# Reading an antibody interface on an Arabidopsis NYN domain

A glutamate with methionine, valine and leucine for neighbours on its helix marked the middle of this site, a negative charge amid greasy side chains. The target was an Arabidopsis NYN domain-containing protein, and the binder an antibody Fv.

Target: MGEAITALLWDLEDFPIPNGRCLCSFVENIKSALRDAGYLSDSVTIYVYSDTKNESPPAFWHEFIHAGILVRHVGDNHSRVMSMIEDIVLFGRVNRDDYGSGTGTPKHLIVVSKSIPEDPLLVRALEAMKGKGYNILLAQHDEHDDYDVALAIASDVWVWETLFDGGEPLGPYVTDTDSEE

Starting antibody: VH: QVQLVQSGAEVKKPGASVKVSCKASGYDFTSAYIHWVRQAPGQGLEWMGTILNEYGLTNYAQKFQGRVSMTRDTSTSTVYMELSSLRYEDTAVYYCARQKLRSSDDSSSTSRVYLDYWGQGTLVTVSS VL: QSVLTQPASVSGSPGQSITISCTGTSSDVGRLDYVSWYQQHPGKAPKLMIYEVSKRPSGVSSRFSGSKSGNTASLTISGLQAEDEADYYCFSPSKYNNYVFGGGTKLTVL

The predicted pose of the binder on its target:
């Protein structure tokens, strides 16, 4: 249905649910944050990565399932990052523009992970998707988390708590201020 | 059926480069990684690097960083490994091997980290 | 430098069971949750025998089994046969999307 699509790839171990929040408005908050920043999106596919392989706490995950969130239960940071890279690649394949279907349909990737500065393959995957016309959108823990790699590939960056609440990205917007080079 | 067919044996001089090809058939070329693995005479298997075919994303073993280049041509379903600045110790059989990309509808499984099909190997001999 | 240690050789008589170990010597290979095992006869390409620690691909004899305890993965071959004489390698992902083979184990059937 959506003309514009988004994948949100969320490392739950790096970025837990902010204190005092629930998932009740999460999807609508993400859509609102995107819209207010100029990124139209009719659908958001959400992937969550957690170190809960072989754990079965169904009550905790009920809220995620109800929200339609895809949870990857893995074992460690390596497995979370590898699963994230594969989900990015597969999302890109499934949503590839066909000839005659509408080139330039808005496509966004929101990546919520501390591994971006540390994992070159994740960075290369995001660069490849950017080359395919995706807007790369990132989250960080606070305004003081300033990674040069994140700024180089991202169209916009949020503080995670603000994005979770549907708020505005950190200023300035990447495309408006990238001309320093 | 799945096949990986490699180019033929090569003899090179020290300092030259070699480019080995690996042609895939019998599966969706873009649904896999190709790994390159070499084996010097009488020695064990040594991982050199991998390429994810859909996007040409590469990751190389540190030992080969700066000397190895892996590329692909999706129109011919072929992966290439180029090793430059050859030395005598680069004499080896070079294998390509497939790792399947995780299926998009396989939400319960993890990455398929294993090499299920192998090419026949390409002997590269470095001699003066 | 291999971070997966295998014995250089093992031997057994026909009909016996043998076990080949693969021990992680660095945190880079973690808990070996994704170990696979390869059989290689002289002059031939390696063949996948076990993946994801203990799973067997179609066409591999049930005489081959895999297990893991702590940082050590094991390949067990029961009912040893002459054609099992080969080199055996373990393989694991490691840090930063790298991969590593063990040093290999030569199995001799006496």
């Amino acid at each position: 249905m959506g003309e514009a699509i988004t994948a949100l790839l969320w490392d739950l171990e790096d970025f837990p649910i902010p204190n005092g929040r629930c998932l009740c408005s999460f999807v609508e908050n993400i859509k609102s944050a995107l819209r207010d920043a100029g990124y139209l999106s009719d659908s958001v596919t959400i992937y969550v990565y957690s170190d809960t392989k072989n754990e079965s706490p169904p009550a905790f995950w009920h809220e995620f399932i109800h929200a339609g969130i895809l949870v990857r239960h893995v074992g460690d940071n390596h497995s979370r990052v590898m699963s994230m890279i594969e989900d990015i690649v597969l999302f890109g394949r499934v949503n590839r523009d066909d000839y005659g279907s509408g080139t330039g349909t808005p496509k966004h990737l929101i990546v919520v992970s501390k591994s971006i500065p540390e994992d070159p393959l994740l960075v290369r995957a995001l660069e490849a998707m950017k080359g395919k016309g995706y807007n790369i959108l990132l989250a960080q823990h606070d305004e003081h988390d300033d990674y040069d790699v994140a700024l180089a590939i991202a169209s916009d960056v949020w503080v995670w708590e603000t994005l979770f609440d549907g708020g505005e990205p950190l200023g300035p917007y990447v495309t408006d201020t990238d001309s320093e080079e | 059926q799945v096949q990986l067919v490699q180019s033929g044996a090569e003899v090179k001089k020290p300092g030259a480069s070699v480019k080995v090809s690996c042609k895939a058939s019998g599966y969706d070329f873009t649904s896999a990684y190709i790994h390159w693995v070499r084996q010097a005479p009488g020695q064990g298997l040594e991982w050199m690097g991998t390429i994810l075919n859909e996007y040409g994303l590469t990751n190389y073993a540190q030992k080969f960083q700066g000397r190895v280049s892996m590329t692909r041509d999706t129109s011919t379903s072929t992966v290439y490994m180029e090793l430059s600045s050859l030395r005598y110790e680069d004499t080896a059989v070079y294998y390509c091997a497939r790792q399947k990309l995780r299926s998009s509808d396989d939400s319960s499984s993890t990455s398929r980290v294993y090499l299920d099909y192998w090419g026949q190997g390409t002997l590269v001999t470095v001699s003066s | 430098q291999s971070v997966l240690t295998q014995p250089a050789s093992v031997s057994g008589s026909p009909g016996q069971s043998i076990t080949i170990s693969c021990t992680g010597t660095s945190s880079d290979v973690g808990r070996l949750d994704y170990v696979s095992w390869y059989q290689q006869h002289p002059g031939k390409a390696p063949k996948l025998m076990i993946y994801e620690v203990s799973k067997r691909p179609s066409g591999v004899s049930s005489r081959f089994s895999g297990s893991k305890s702590g940082n050590t993965a094991s390949l067990t071959i029961s009912g040893l046969q002459a054609e099992d004489e080969a080199d055996y390698y373990c393989f694991s992902p490691s840090k930063y999307n790298n991969y590593v083979f063990g040093g290999g184990t030569k199995l001799t059937v006496l």

All structures and outcomes here were model predictions, untested by experiment. Numbering runs sequentially along each chain, without an antibody scheme. Each variant was built on and compared with the incumbent, the best design so far.

## 1. Heavy-chain L57I, light-chain Y34R

According to the prediction, this variant bound about as well as the incumbent. In CDR-H2, Ile57 kept leucine's contacts with target Arg124 and Ala125 and added Leu121 and Ala128. In CDR-L1, Arg34 traded tyrosine's hydrogen bond to target Ser79 for one to the Val74 backbone. Neither edit was kept.

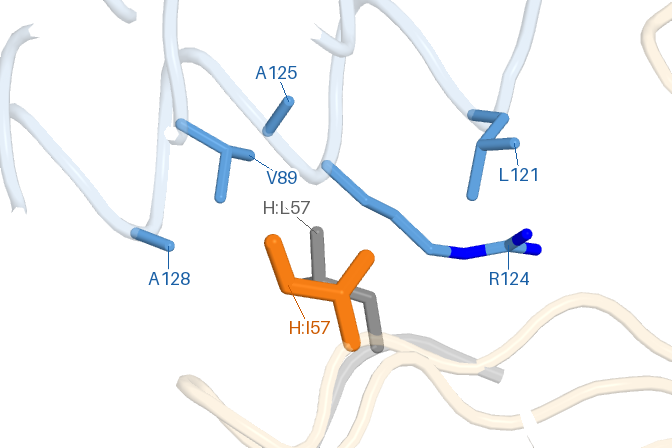
Heavy-chain L57I near target Leu121, Arg124, Ala125 and Ala128, with the old side chain gray, the new orange and target residues blue. Each close-up shows one of several predicted models, with close polar atoms joined by dashes; some don't hold up in repeat predictions, and the text doesn't count them.

## 2. Heavy-chain Y33H and R102H

Predicted binding was greatly diminished by these edits. Tyr33 in CDR-H1 had hydrogen-bonded to target Glu86, while Arg102 in CDR-H3 had formed salt bridges with Glu86 and Asp87. Shorter, mostly neutral histidines probably could not replace them, though the variant could not be placed reliably enough to tell.

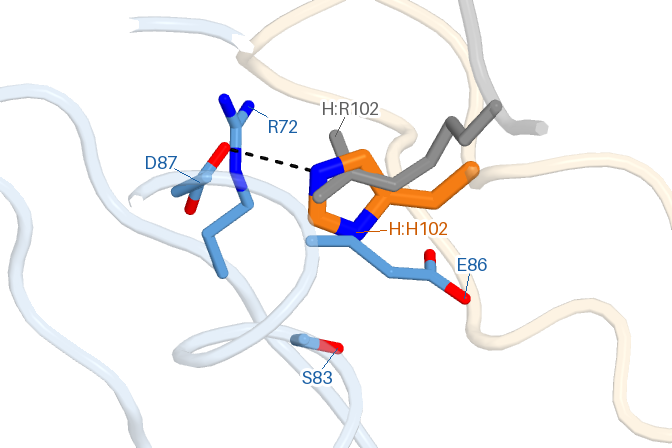
Heavy-chain R102H with target Arg72, Ser83, Glu86 and Asp87.

## 3. Light-chain P93L and S94A

This variant was a better binder than the incumbent in the model. In CDR-L3, Pro93 had rested against target His78; leucine also reached Ser79 and Met82, plausibly burying more nonpolar surface. Position 94 only grazed His78 either way. Both edits were carried forward.

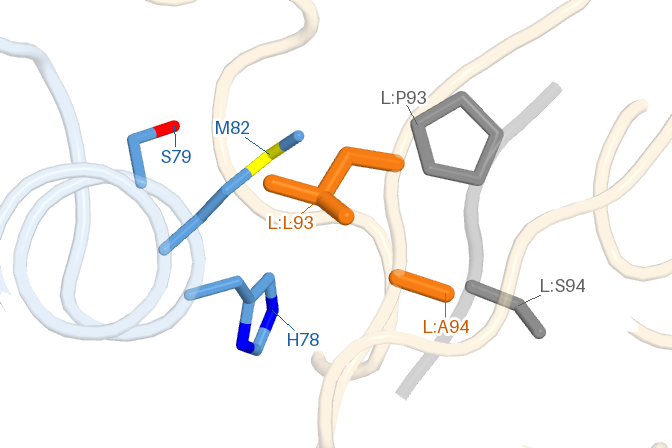
Light-chain P93L and S94A with target His78, Ser79 and Met82.

## 4. Heavy-chain S31G and E54Y

The computed outcome was a wash. Position 31 in CDR-H1 remained marginal. In CDR-H2, Glu54's salt bridge to target Arg96 gave way to a tyrosine lying against Arg93, perhaps an even exchange. The incumbent stayed.

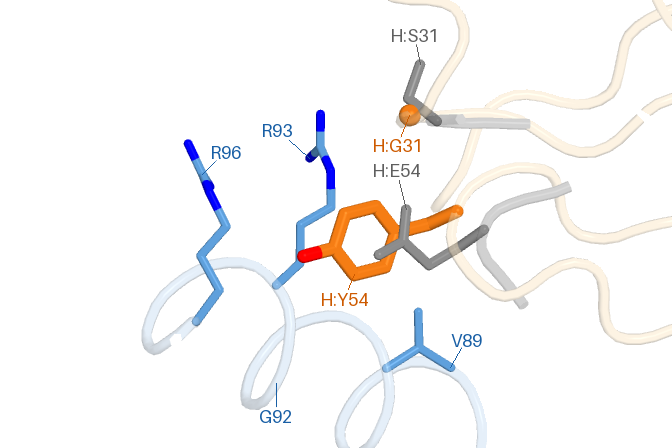
Heavy-chain E54Y and S31G near target Arg93 and Arg96.

## 5. Heavy-chain S109R, light-chain R31S

Against the incumbent, this variant roughly tied on predicted affinity. In CDR-L1, Ser31 kept the backbone hydrogen bond to target Asp76, added another and touched Gly75. In CDR-H3, Arg109 brought positive charge near target Arg72, possibly cancelling any benefit. Both edits were dropped.

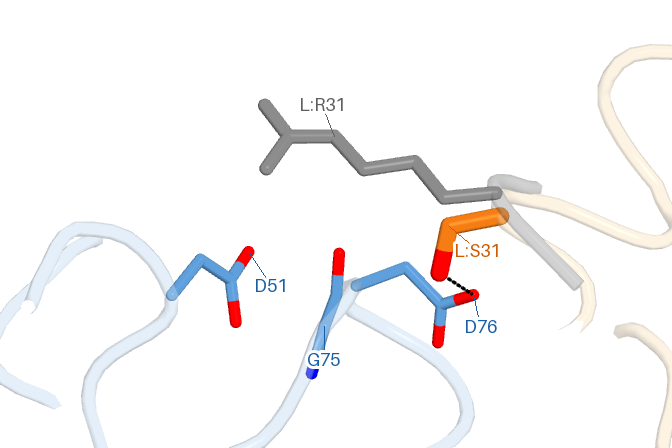
Light-chain R31S with target Asp51, Gly75 and Asp76.

## 6. Heavy-chain S104M and S111T

The model had this variant binding much like the incumbent, which stayed. Within CDR-H3, Met104 extended serine's contact with target Leu90 to Phe91 and Val94. Thr111 preserved the contact with Met82 and the hydrogen bond to Glu86, but heavy-chain Val113 lost Met82.

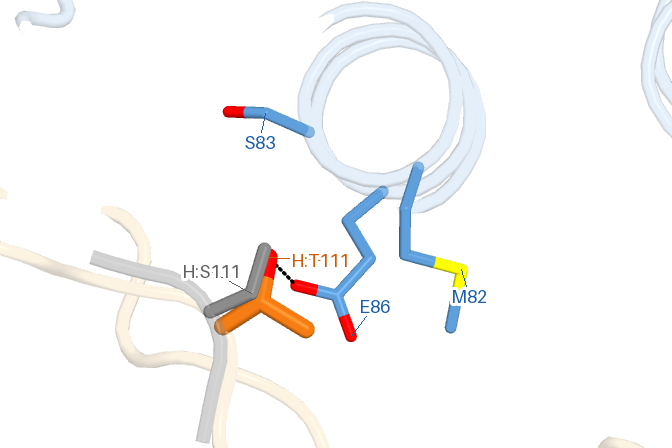
Heavy-chain S111T with target Met82, Ser83 and Glu86.

## 7. Heavy-chain T30V and L101Y

Modelled binding fell sharply with this pair. Valine lacks threonine's hydroxyl, and position 30 in CDR-H1 lost both hydrogen bonds to target Arg93. In CDR-H3, Tyr101 kept leucine's contacts with target Glu86 and Leu90 and bonded to their backbones, yet two hydrogen bonds vanished elsewhere. Lost polar anchoring or the ring's bulk could have been responsible.

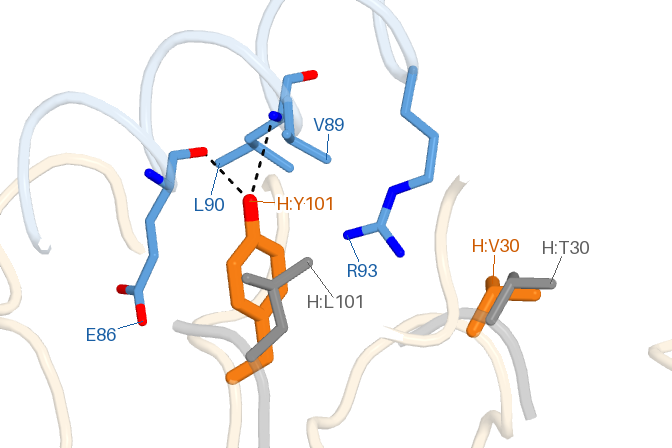
Heavy-chain L101Y and T30V with target Glu86, Val89, Leu90 and Arg93.

## 8. Heavy-chain Q99R, light-chain Y99F

This variant was predicted to be a better binder. Heavy-chain Gln99 in CDR-H3 had only brushed target Met82 and Glu86; arginine formed a salt bridge with Glu86. Light-chain position 99 in CDR-L3 lost its faint contact with Met82. Charge pairing was the likelier explanation, though it was not isolated. Both edits joined the incumbent.

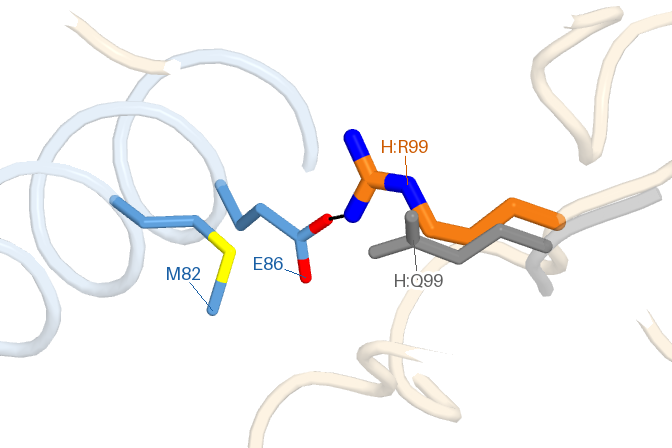
Heavy-chain Q99R with target Met82 and Glu86.

## 9. Heavy-chain L57I and N59D

The computed outcome was a loss. Ile57 again added target Ala128, and Asp59, also in CDR-H2, turned asparagine's hydrogen bond with target Arg124 into a salt bridge. These apparent gains did not explain the result, although heavy-chain Tyr55 lost its bond to the target's Val89 backbone.

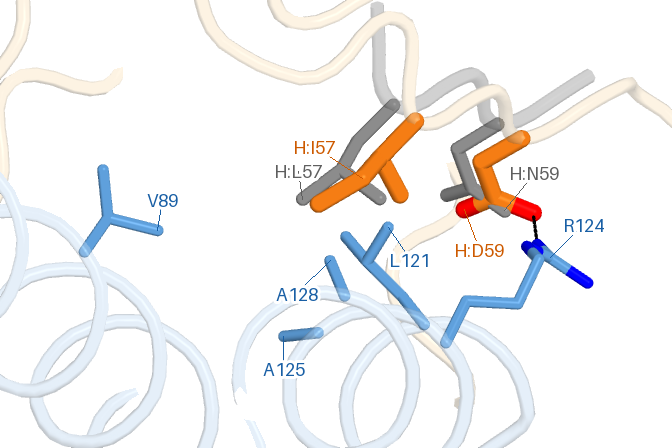
Heavy-chain L57I and N59D near target Leu121, Arg124, Ala125 and Ala128.

## 10. Heavy-chain Y55I and R99D

This variant lost heavily on predicted affinity. In CDR-H2, Ile55 still lay against target Val89, Met129 and Lys132, but lacked tyrosine's hydrogen bonds to the Val89 and Arg93 backbones. Asp99 abandoned the salt bridge to target Glu86, which its charge would be expected to repel, and heavy-chain Ser111 also let go of Glu86.

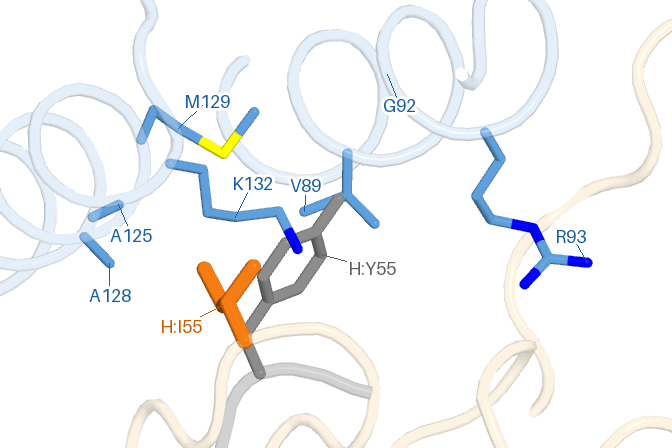
Heavy-chain Y55I with target Val89, Arg93, Ala128, Met129 and Lys132.

## 11. Light-chain Y96L and N97S

According to the prediction, this variant bound better than the incumbent. In CDR-L3, Leu96 kept tyrosine's contact with target Glu118 but released Asp119. Ser97 gave up asparagine's contact with target Met82, retained Leu121 and hydrogen-bonded to Asp119 through backbone and side chain. Smaller residues may have fitted this target loop better. Both were kept.

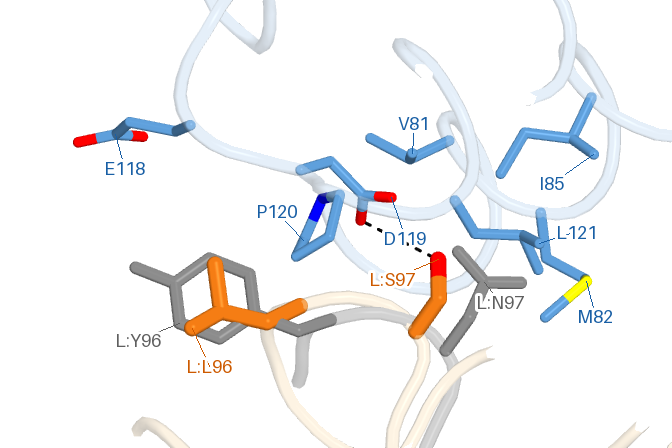
Light-chain N97S and Y96L near target Met82, Glu118, Asp119 and Leu121.

## 12. Heavy-chain L101A, light-chain R31G

Predicted binding was essentially unaffected. Ala101 surrendered most of leucine's contact with target Glu86, Val89 and Leu90, while Gly31 lost the bond to target Gly75 but kept its backbone bond to Asp76. Neither original side chain seemed essential, but the incumbent stayed.

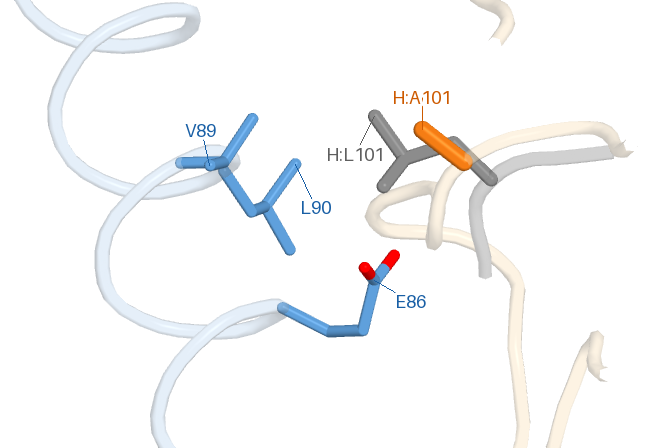
Heavy-chain L101A with target Glu86, Val89 and Leu90.

## 13. Heavy-chain T58Q and S109Q

This variant was about as good a binder as the incumbent in the model, and was set aside. Position 58 in CDR-H2 held target Arg124 through its backbone, which glutamine preserved. Gln109 lost only a glancing contact with target Arg72.

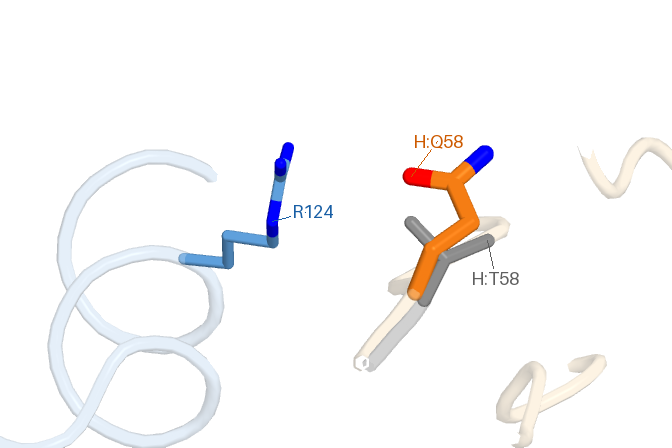
Heavy-chain T58Q with target Arg124.

## 14. Heavy-chain T58Q and S107D

The computed outcome was a wash. Gln58 added a second hydrogen bond to target Arg124. In CDR-H3, Asp107 stayed as distant from target Arg72 as serine, forming no salt bridge despite its opposite charge. Neither edit was kept.

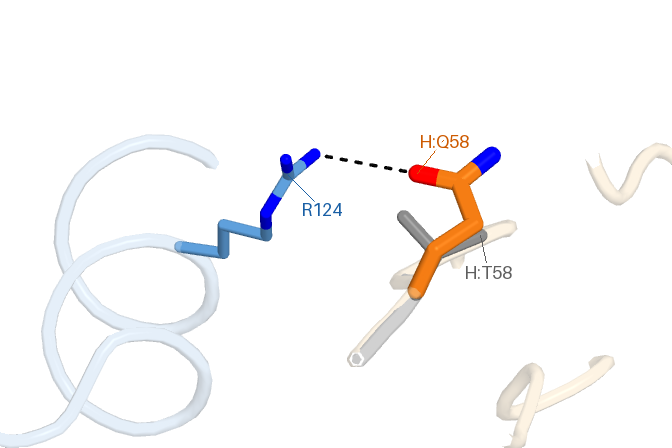
Heavy-chain T58Q beside target Arg124.

## 15. Heavy-chain E54Q and R102F

Against the incumbent, this variant lost badly on predicted affinity. Gln54 gave up the salt bridge then held with target Arg93, and Phe102 those with Glu86 and Asp87. The antibody shifted, shedding further contacts. Since position 54 had earlier tolerated a neutral residue, suspicion fell more on losing Arg102.

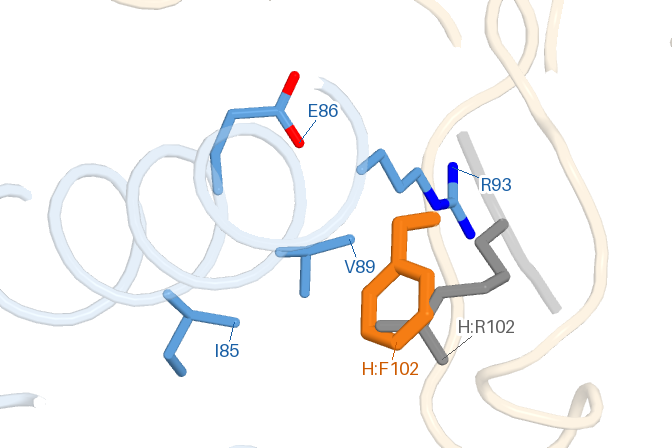
Heavy-chain R102F near target Glu86, Val89 and Arg93, with the old binder overlaid on the new pose.

## The resulting design

Variant 11 was the best overall, with a confidently modelled interface and far better predicted binding than the start. It carried heavy-chain Q99R and light-chain P93L, S94A, Y96L, N97S and Y99F.

Final antibody: VH: QVQLVQSGAEVKKPGASVKVSCKASGYDFTSAYIHWVRQAPGQGLEWMGTILNEYGLTNYAQKFQGRVSMTRDTSTSTVYMELSSLRYEDTAVYYCARRKLRSSDDSSSTSRVYLDYWGQGTLVTVSS VL: QSVLTQPASVSGSPGQSITISCTGTSSDVGRLDYVSWYQQHPGKAPKLMIYEVSKRPSGVSSRFSGSKSGNTASLTISGLQAEDEADYYCFSLAKLSNFVFGGGTKLTVL

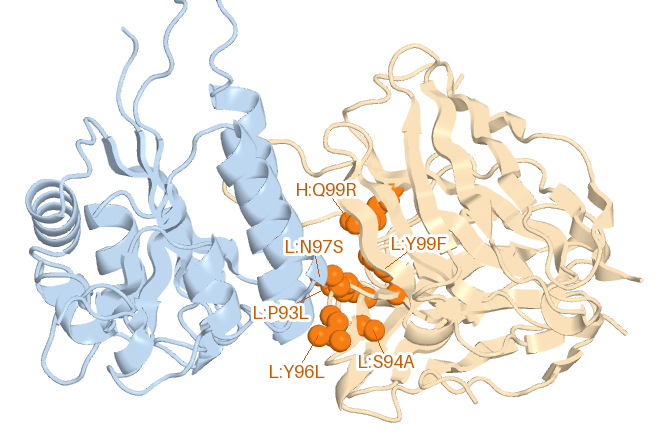
The final complex, with the target pale blue, the binder pale orange and side chains differing from the start as orange spheres.

## What this target wants

The predictions favored surrounding target Glu86 and Asp87 with positive charge and hydrogen-bond donors: heavy-chain Arg99, Arg102, Tyr33 and Ser111. Around target Val89 and Arg93, they favored the hydroxyls of heavy-chain Thr30 and Tyr55. In the light chain, they favored leucine at 93 against target His78 and Met82, and leucine at 96 with serine at 97 along the Glu118–Asp119 loop.

Because edits came in pairs, these assignments remain inferences. The predictions disfavored variants that replaced heavy-chain Arg102, made heavy-chain position 99 acidic, or removed those two hydroxyls. Extra contacts near target Arg124 or Val94 brought no predicted gain.